Interviewer: The target is a pyocin activator PrtN family protein from Acinetobacter ursingii: MNRNEFFQKILIEQFGSPTPLLDEVAKVYYPRLSRPKLLEKARLGKFPFKCFRLGEGQKSPYIVDIFSFAKFLSEKFSDGNSLNTGI

The starting nanobody, numbered sequentially like the target, is: QVQLAETGGGLVQPGGARTLSCAASESISDLFMSGWYRQAPGKPRELVAEILSDGKTFYGDSLKGRFTISRDNAANTVNLQMNNLAPEDTALYYCNALEFTPDGARLYWGQGTQVTVSS

The two are predicted to dock like this:
Amino acid sequence: MNRNEFFQKILIEQFGSPTPLLDEVAKVYYPRLSRPKLLEKARLGKFPFKCFRLGEGQKSPYIVDIFSFAKFLSEKFSDGNSLNTGI
Amino acid sequence: QVQLAETGGGLVQPGGARTLSCAASESISDLFMSGWYRQAPGKPRELVAEILSDGKTFYGDSLKGRFTISRDNAANTVNLQMNNLAPEDTALYYCNALEFTPDGARLYWGQGTQVTVSS
């Protein structure tokens, strides 16, 4: 199992979906970020993963693309912070 | 900034058991993920086990259920219990941790502890 597939598996099992709500993801990974700042960060595209509104307007929830999140994490293990990783 | 220090390595007879411990300079409850990798000479570093901040665990496929990762919040350590060790398990064992930051993530590695299983 390669590193990207490993993170996909971990994150999908953790959230039960490849497209979980941003609110659910943020409770685990950005617990100190207030909801107004969470939504601002999503609107500005400042998360390390892709996220989208499901519908029109500010009332539509954001969902997270777990595959883009897994790619980001996988690249962290391949970059300068990780030496000679086989995964 | 997180510093990681591994202990518990050494020489072990085949079939033996050993517990590795990884002490963290920051609270392990603040880490997204921490775990153990290993590297034998001339081979790439491979996953042994990971434990997430919510306690969910994952293991490398080659371990055949012989290893158990756990977290001790009181001691602030991530531990690897290794059973039924074989010469193939001889490697430098590294602790790692992944910390999320507001702008991304940081990956930390310890310096490693050698486990040698006598032939």
């Amino acid at each position: 199992m390669n590193r990207n597939e490993f993170f996909q598996k971990i994150l999908i099992e953790q959230f039960g979906s490849p497209t979980p709500l941003l609110d659910e993801v943020a409770k685990v990974y950005y617990p100190r970020l207030s909801r107004p700042k969470l939504l601002e960060k999503a609107r500005l595209g400042k998360f390390p993963f892709k996220c989208f509104r499901l519908g029109e307007g500010q009332k539509s929830p954001y969902i997270v693309d777990i595959f883009s999140f897994a790619k980001f994490l996988s690249e962290k293990f391949s970059d300068g912070n990780s030496l000679n990783t086989g995964i | 900034q997180v510093q990681l220090a591994e202990t518990g390595g050494g020489l072990v007879q085949p079939g033996g058991a050993r517990t590795l411990s990884c002490a963290a300079s920051e609270s392990i409850s603040d880490l997204f993920m921490s775990g153990w990798y290993r590297q034998a000479p001339g081979k790439p570093r491979e996953l042994v086990a990971e434990i997430l901040s919510d306690g969910k665990t994952f293991y490398g496929d080659s371990l055949k259920g012989r290893f158990t990762i756990s977290r001790d919040n009181a001691a602030n350590t991530v531990n690897l219990q290794m059973n039924n060790l074989a010469p193939e398990d001889t490697a430098l064992y590294y602790c790692n941790a992944l910390e999320f930051t507001p702008d991304g993530a940081r990956l930390y590695w310890g310096q490693g502890t050698q486990v040698t299983v006598s032939s």

Designer: All structures and binding effects here are predictions from modelled interfaces, not measurements.

Interviewer: Does Phe58Trp + Phe100Ile make the nanobody stick better?

Designer: Yes, predicted binding improves. The starting design has no reliable pose, but now Trp58 in CDR2 rests on the target's Phe6, Lys9 and Ile10, and Ile100 in CDR3 on its Tyr29, Tyr30, Phe69 and Leu73. Both suit these largely hydrophobic patches, though neither can take sole credit. This candidate becomes the template, the best design so far.

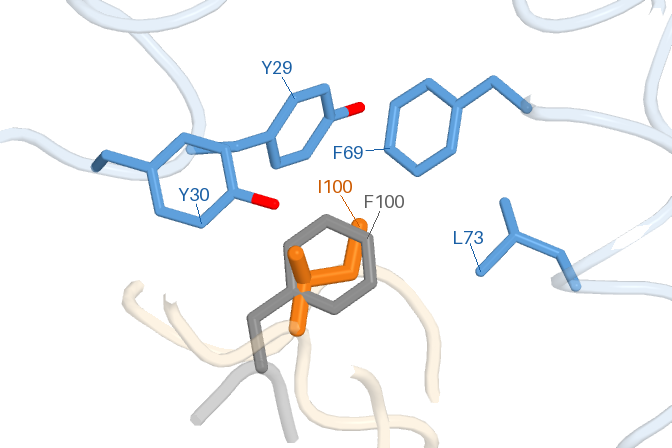
Phe100Ile, with the old side chain gray, the new one orange, and target Tyr29, Tyr30, Phe69 and Leu73 blue. The close-ups each come from a single predicted structure, whose polar contacts are dashed; the text follows the consensus of the predictions, so the two can differ.

Interviewer: Is Arg106Leu + Leu107Lys a poorer binder than the template?

Designer: Yes, it is predicted to be poorer, with no dependable pose. In CDR3, Arg106 has no lasting contact, while Leu107 lies against the target's Phe77. Putting a charge there may be the problem, but the mutations aren't separated.

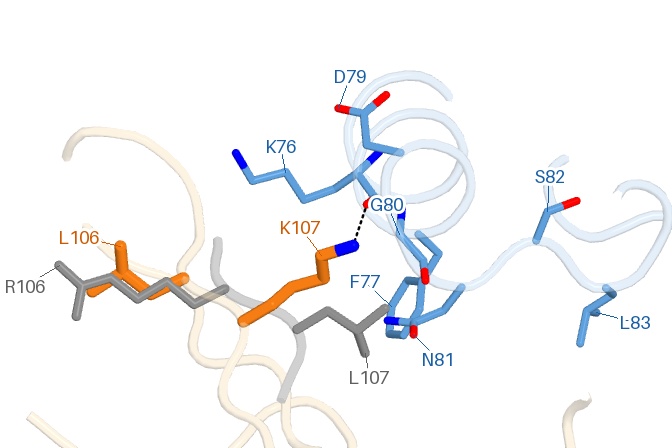
Arg106Leu + Leu107Lys, with target Lys76, Phe77 and nearby residues.

Interviewer: Assess whether Phe32Trp damages binding.

Designer: It does; modelled binding suffers and the pose becomes uncertain. Phe32 in CDR1 nestles among the target's Phe7, Leu11, Tyr29 and Leu73, a site that may be too tight for tryptophan.

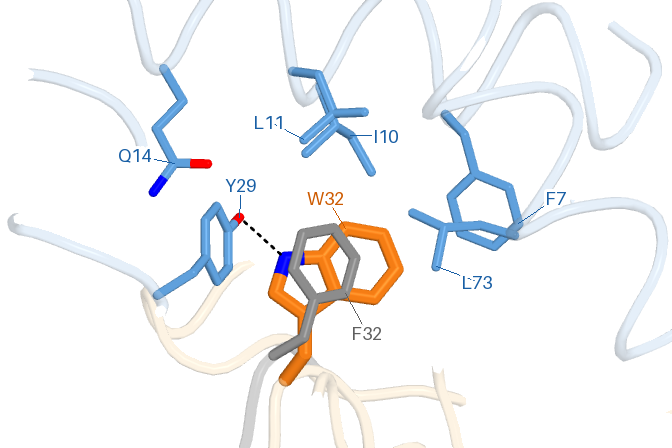
Phe32Trp, with target Phe7, Leu11, Tyr29 and Leu73.

Interviewer: What does Ser53Asn + Arg106Tyr do to affinity?

Designer: It leaves predicted affinity about the same. Ser53 in CDR2 grazes the target's Tyr29, and asparagine only brushes that residue, Gln14 and Val28. Position 106 still finds no steady partner. The template stays.

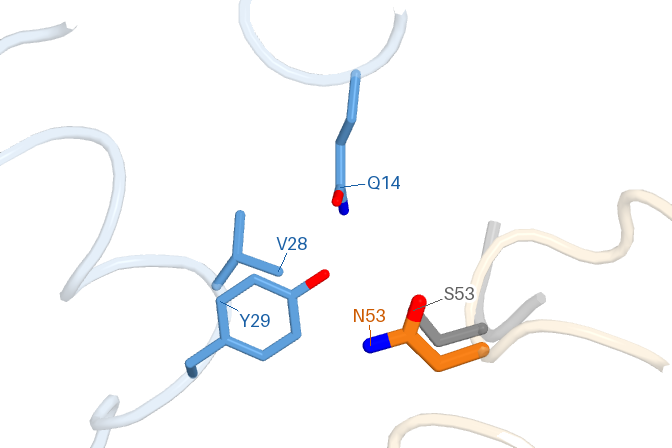
Ser53Asn, with target Gln14, Val28 and Tyr29.

Interviewer: Does Met33Trp + Arg106His improve binding?

Designer: No, predicted binding stays roughly level. Met33 in CDR1 touches the target's Phe7 and Phe77. Tryptophan covers its Phe7, Ile10, Leu11, Tyr29 and Leu73, and hydrogen-bonds to Tyr29. But the pose shifts, and the binder's Phe32 loses much of that same patch, so the gains and losses may cancel. His106 stays unengaged, and neither mutation is kept.

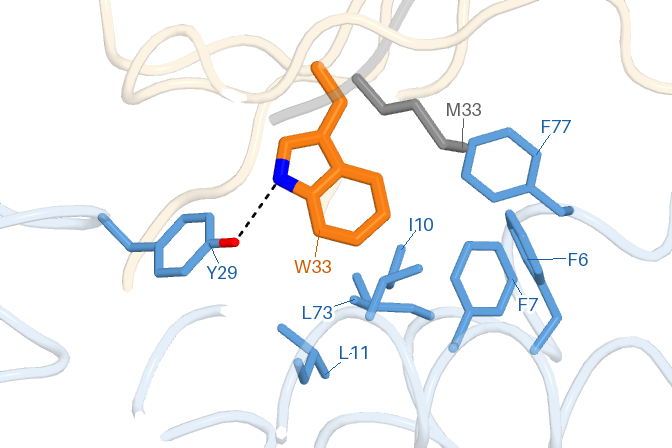
Met33Trp, with target Phe7, Ile10, Leu11, Tyr29 and Leu73.

Interviewer: Is Asp30Thr + Ala105Gly a poorer binder?

Designer: Yes, far poorer in the prediction, with no trustworthy pose. Asp30 in CDR1 forms a salt bridge with the target's Arg32, while Ala105 in CDR3 fits against its Phe72 and Lys76, with a backbone hydrogen bond to Lys76. Losing the charge or the methyl group could be responsible, and glycine may loosen the loop.

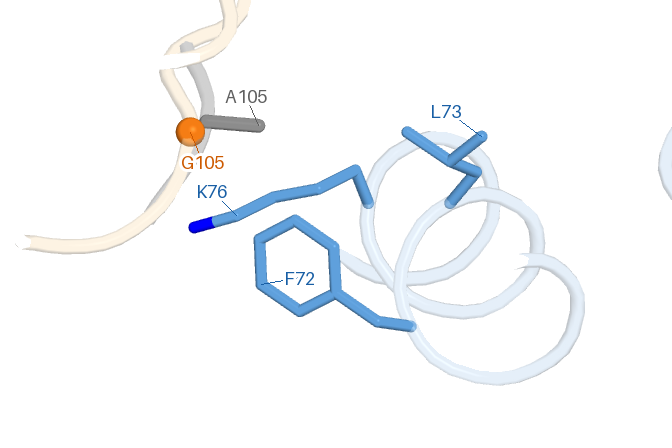
Ala105Gly, with target Phe72, Leu73 and Lys76.

Interviewer: Does Met33Ser damage binding?

Designer: It doesn't; computed binding improves. Serine gives up methionine's packing on the target's Phe7 and Phe77, merely skimming Phe77. The pose shifts: the binder's Leu52, Trp58 and Leu98 gain the target's Phe6, Arg3 and Leu73, respectively, though Trp58 leaves Ile10 and binder Asp103 loses its salt bridge to target Lys41. A small residue may let the neighbors settle better. This is the new template.

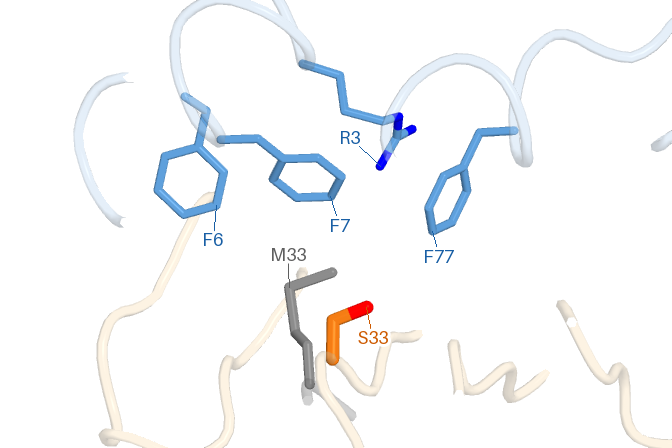
Met33Ser, with target Arg3, Phe6, Phe7 and Phe77.

Interviewer: What does Trp58Leu do to affinity?

Designer: It reduces predicted affinity. Tryptophan spans the target's Asn2, Arg3 and Phe6, whereas leucine reaches only Phe6. The broad ring seems to matter, so Trp58 stays.

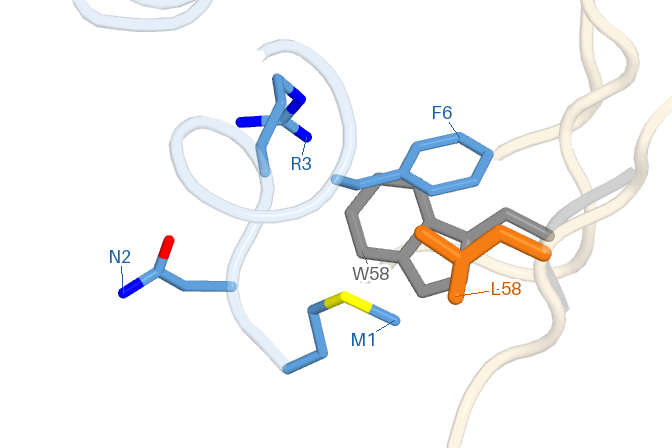
Trp58Leu, with target Met1, Asn2, Arg3 and Phe6.

Interviewer: Does Leu52Val make it stick better?

Designer: Yes, predicted binding improves greatly. Both side chains at this CDR2 position contact the target's Phe6 and Ile10, and the binder's Trp58 now reaches target Met1. Shorter valine may fit more snugly, but the contacts hardly explain so large a gain. Val52 joins the template.

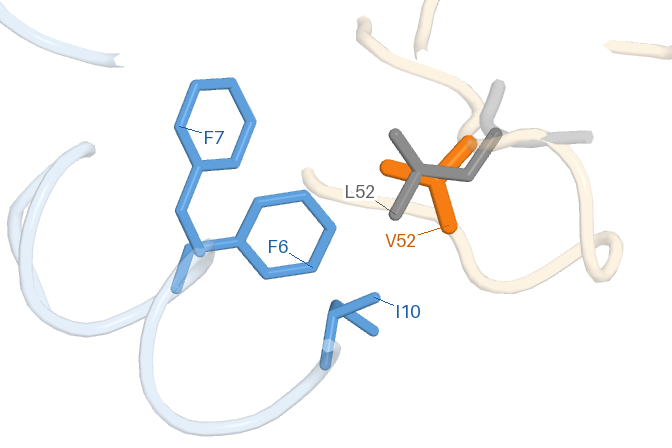
Leu52Val, with target Phe6, Phe7 and Ile10.

Interviewer: Is Asp54Thr + Pro102Ile a poorer binder?

Designer: No, it is predicted to be better. Asp54 in CDR2 has no steady contact, while threonine meets the target's Gln14. In CDR3, Ile102 keeps proline's backbone hydrogen bond to target Lys41 and adds packing against Leu33 and Lys41, whose long carbon chain suits a hydrophobic partner. The binder's Ser53 also gains a hydrogen bond to target Tyr29. Either mutation could be helping, and both carry forward.

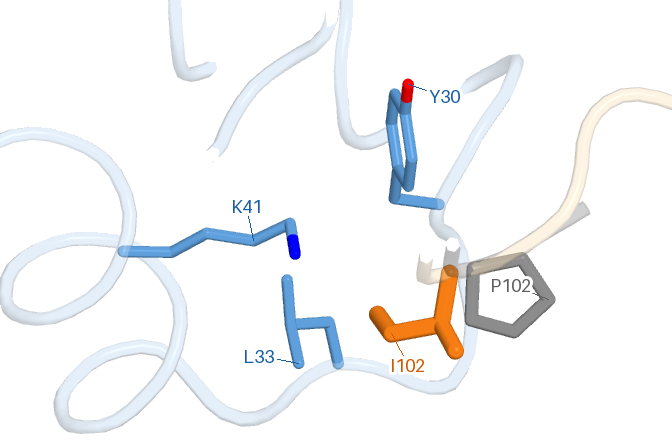
Pro102Ile, with target Tyr30, Leu33 and Lys41.

Interviewer: Assess whether Ser53Arg damages binding.

Designer: It doesn't; modelled binding is stable. Arginine trades serine's hydrogen bond to the target's Tyr29 for one to the Val28 backbone, and leans on both residues. Together with the asparagine candidate, this suggests a tolerant position. Ser53 stays.

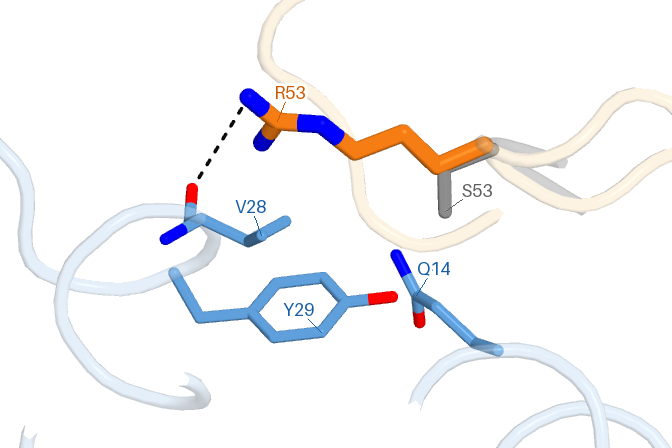
Ser53Arg, with target Gln14, Val28 and Tyr29.

Interviewer: What does Asn96Leu do to affinity?

Designer: It sharply reduces predicted affinity. Asn96 in CDR3 scarcely reaches the target's Phe77, and leucine presses against it. However, the binder's Leu98 loses Phe77, its framework Tyr37 loses a hydrogen bond to target Arg3, and its Ile102 stops packing against target Lys41. The new contact seems to displace more useful ones.

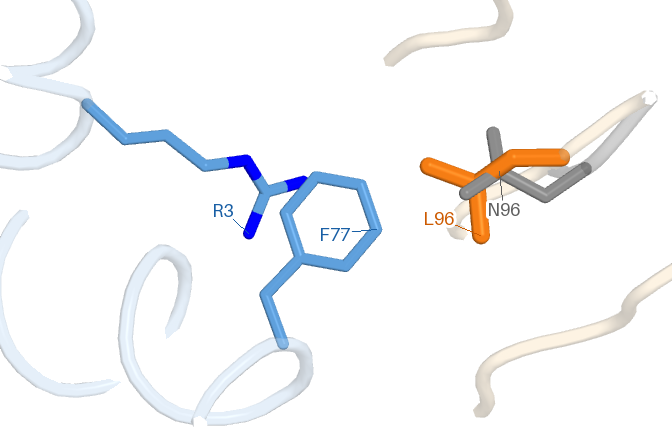
Asn96Leu, with target Arg3 and Phe77.

Interviewer: Does Gly104Arg + Leu107Met improve binding?

Designer: No, predicted binding is much worse, and the pose is unreliable. In CDR3, Gly104 lightly touches the target's Phe72, and Leu107 rests on its Phe77. Arginine might disturb a turn that needs glycine, or methionine might fit less well.

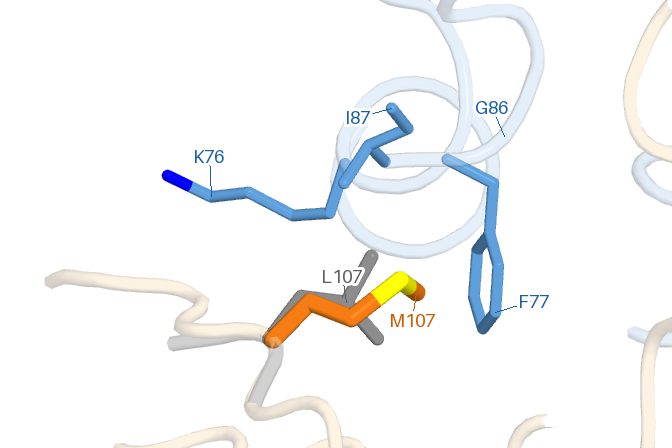
Leu107Met laid onto the earlier design's pose, with target Lys76, Phe77, Gly86 and Ile87.

Interviewer: Is Ala105Val a poorer binder?

Designer: Yes, the prediction is poorer. Valine retains alanine's contacts with the target's Phe72 and Lys76, including the backbone hydrogen bond, and adds its Pro48 and Leu73. Those contacts don't explain the decline, though branching could strain the loop. Ala105 stays.

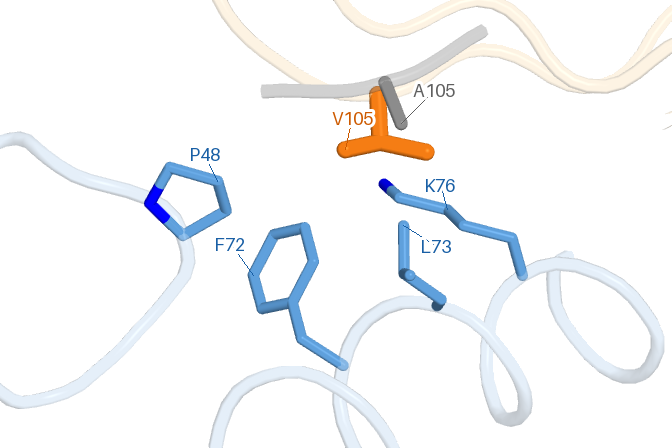
Ala105Val, with target Pro48, Phe72, Leu73 and Lys76.

Interviewer: Does Ile100Val + Gly104Arg damage binding?

Designer: It does; computed binding suffers badly. Valine keeps the target's Tyr29 but loses isoleucine's reach to Tyr30, Phe69 and Leu73. Arg104, like glycine, only grazes target Phe72. The binder's Asp103 regains its salt bridge to target Lys41, but Ile102 loses its backbone bond there. Both candidates containing Gly104Arg fare badly, which makes it suspect without isolating it.

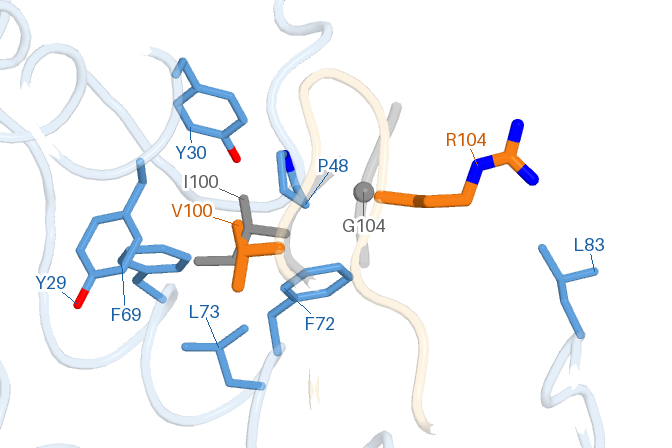
Ile100Val + Gly104Arg, with target Tyr29, Tyr30, Phe69, Phe72 and Leu73.

Interviewer: What does Lys56Asn do to affinity?

Designer: It leaves predicted affinity about where it is. This CDR2 position keeps its contact with the target's Ile10 but loses a salt bridge to Glu13, which apparently contributes little. The template keeps Lys56.

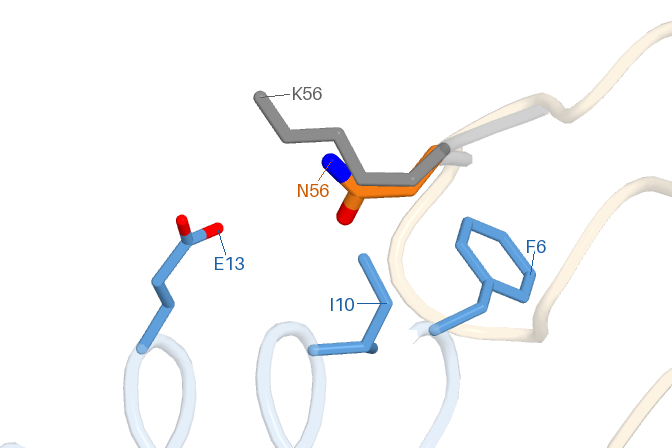
Lys56Asn, with target Phe6, Ile10 and Glu13.

Interviewer: Which design comes out best?

Designer: The one carrying Met33Ser + Leu52Val + Asp54Thr + Phe58Trp + Phe100Ile + Pro102Ile. It has a confidently modelled interface and is predicted to bind far better than the start.

Its sequence is: QVQLAETGGGLVQPGGARTLSCAASESISDLFSSGWYRQAPGKPRELVAEIVSTGKTWYGDSLKGRFTISRDNAANTVNLQMNNLAPEDTALYYCNALEITIDGARLYWGQGTQVTVSS

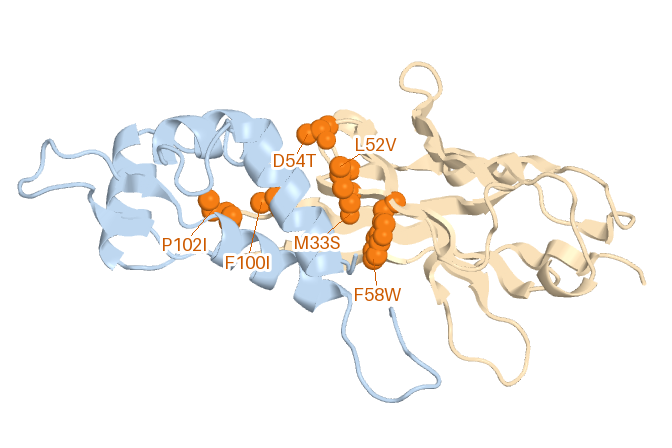
The final complex, with the target pale blue, the binder pale orange, and side chains that differ from the start as orange spheres.

Interviewer: What does this target want from a binder?

Designer: The predictions favor well-sized hydrophobic side chains against its helices. Binder Phe32 fills the site around target Phe7, Leu11, Tyr29 and Leu73, with a small serine beside it at 33. Compact Val52 and broad Trp58 cover the region around target Phe6. In CDR3, Ile100 meets target Tyr29, Tyr30, Phe69 and Leu73, Leu98 and Leu107 share target Phe77, and Ile102 and Ala105 combine packing with backbone hydrogen bonds to target Lys41 and Lys76. The binder's Tyr37 and Glu50 provide polar partners for target Arg3, while its positions 53, 56 and 106 look more forgiving.

The predictions argue against tryptophan at 32, leucine at 58 or 96, and valine at 105. Less certainly, since these mutations come in pairs, they favor keeping Asp30, Ile100, Gly104 and Leu107 and avoiding glycine at 105. Extra bulk or contact alone is a poor guide, especially when it costs a neighbor its fit.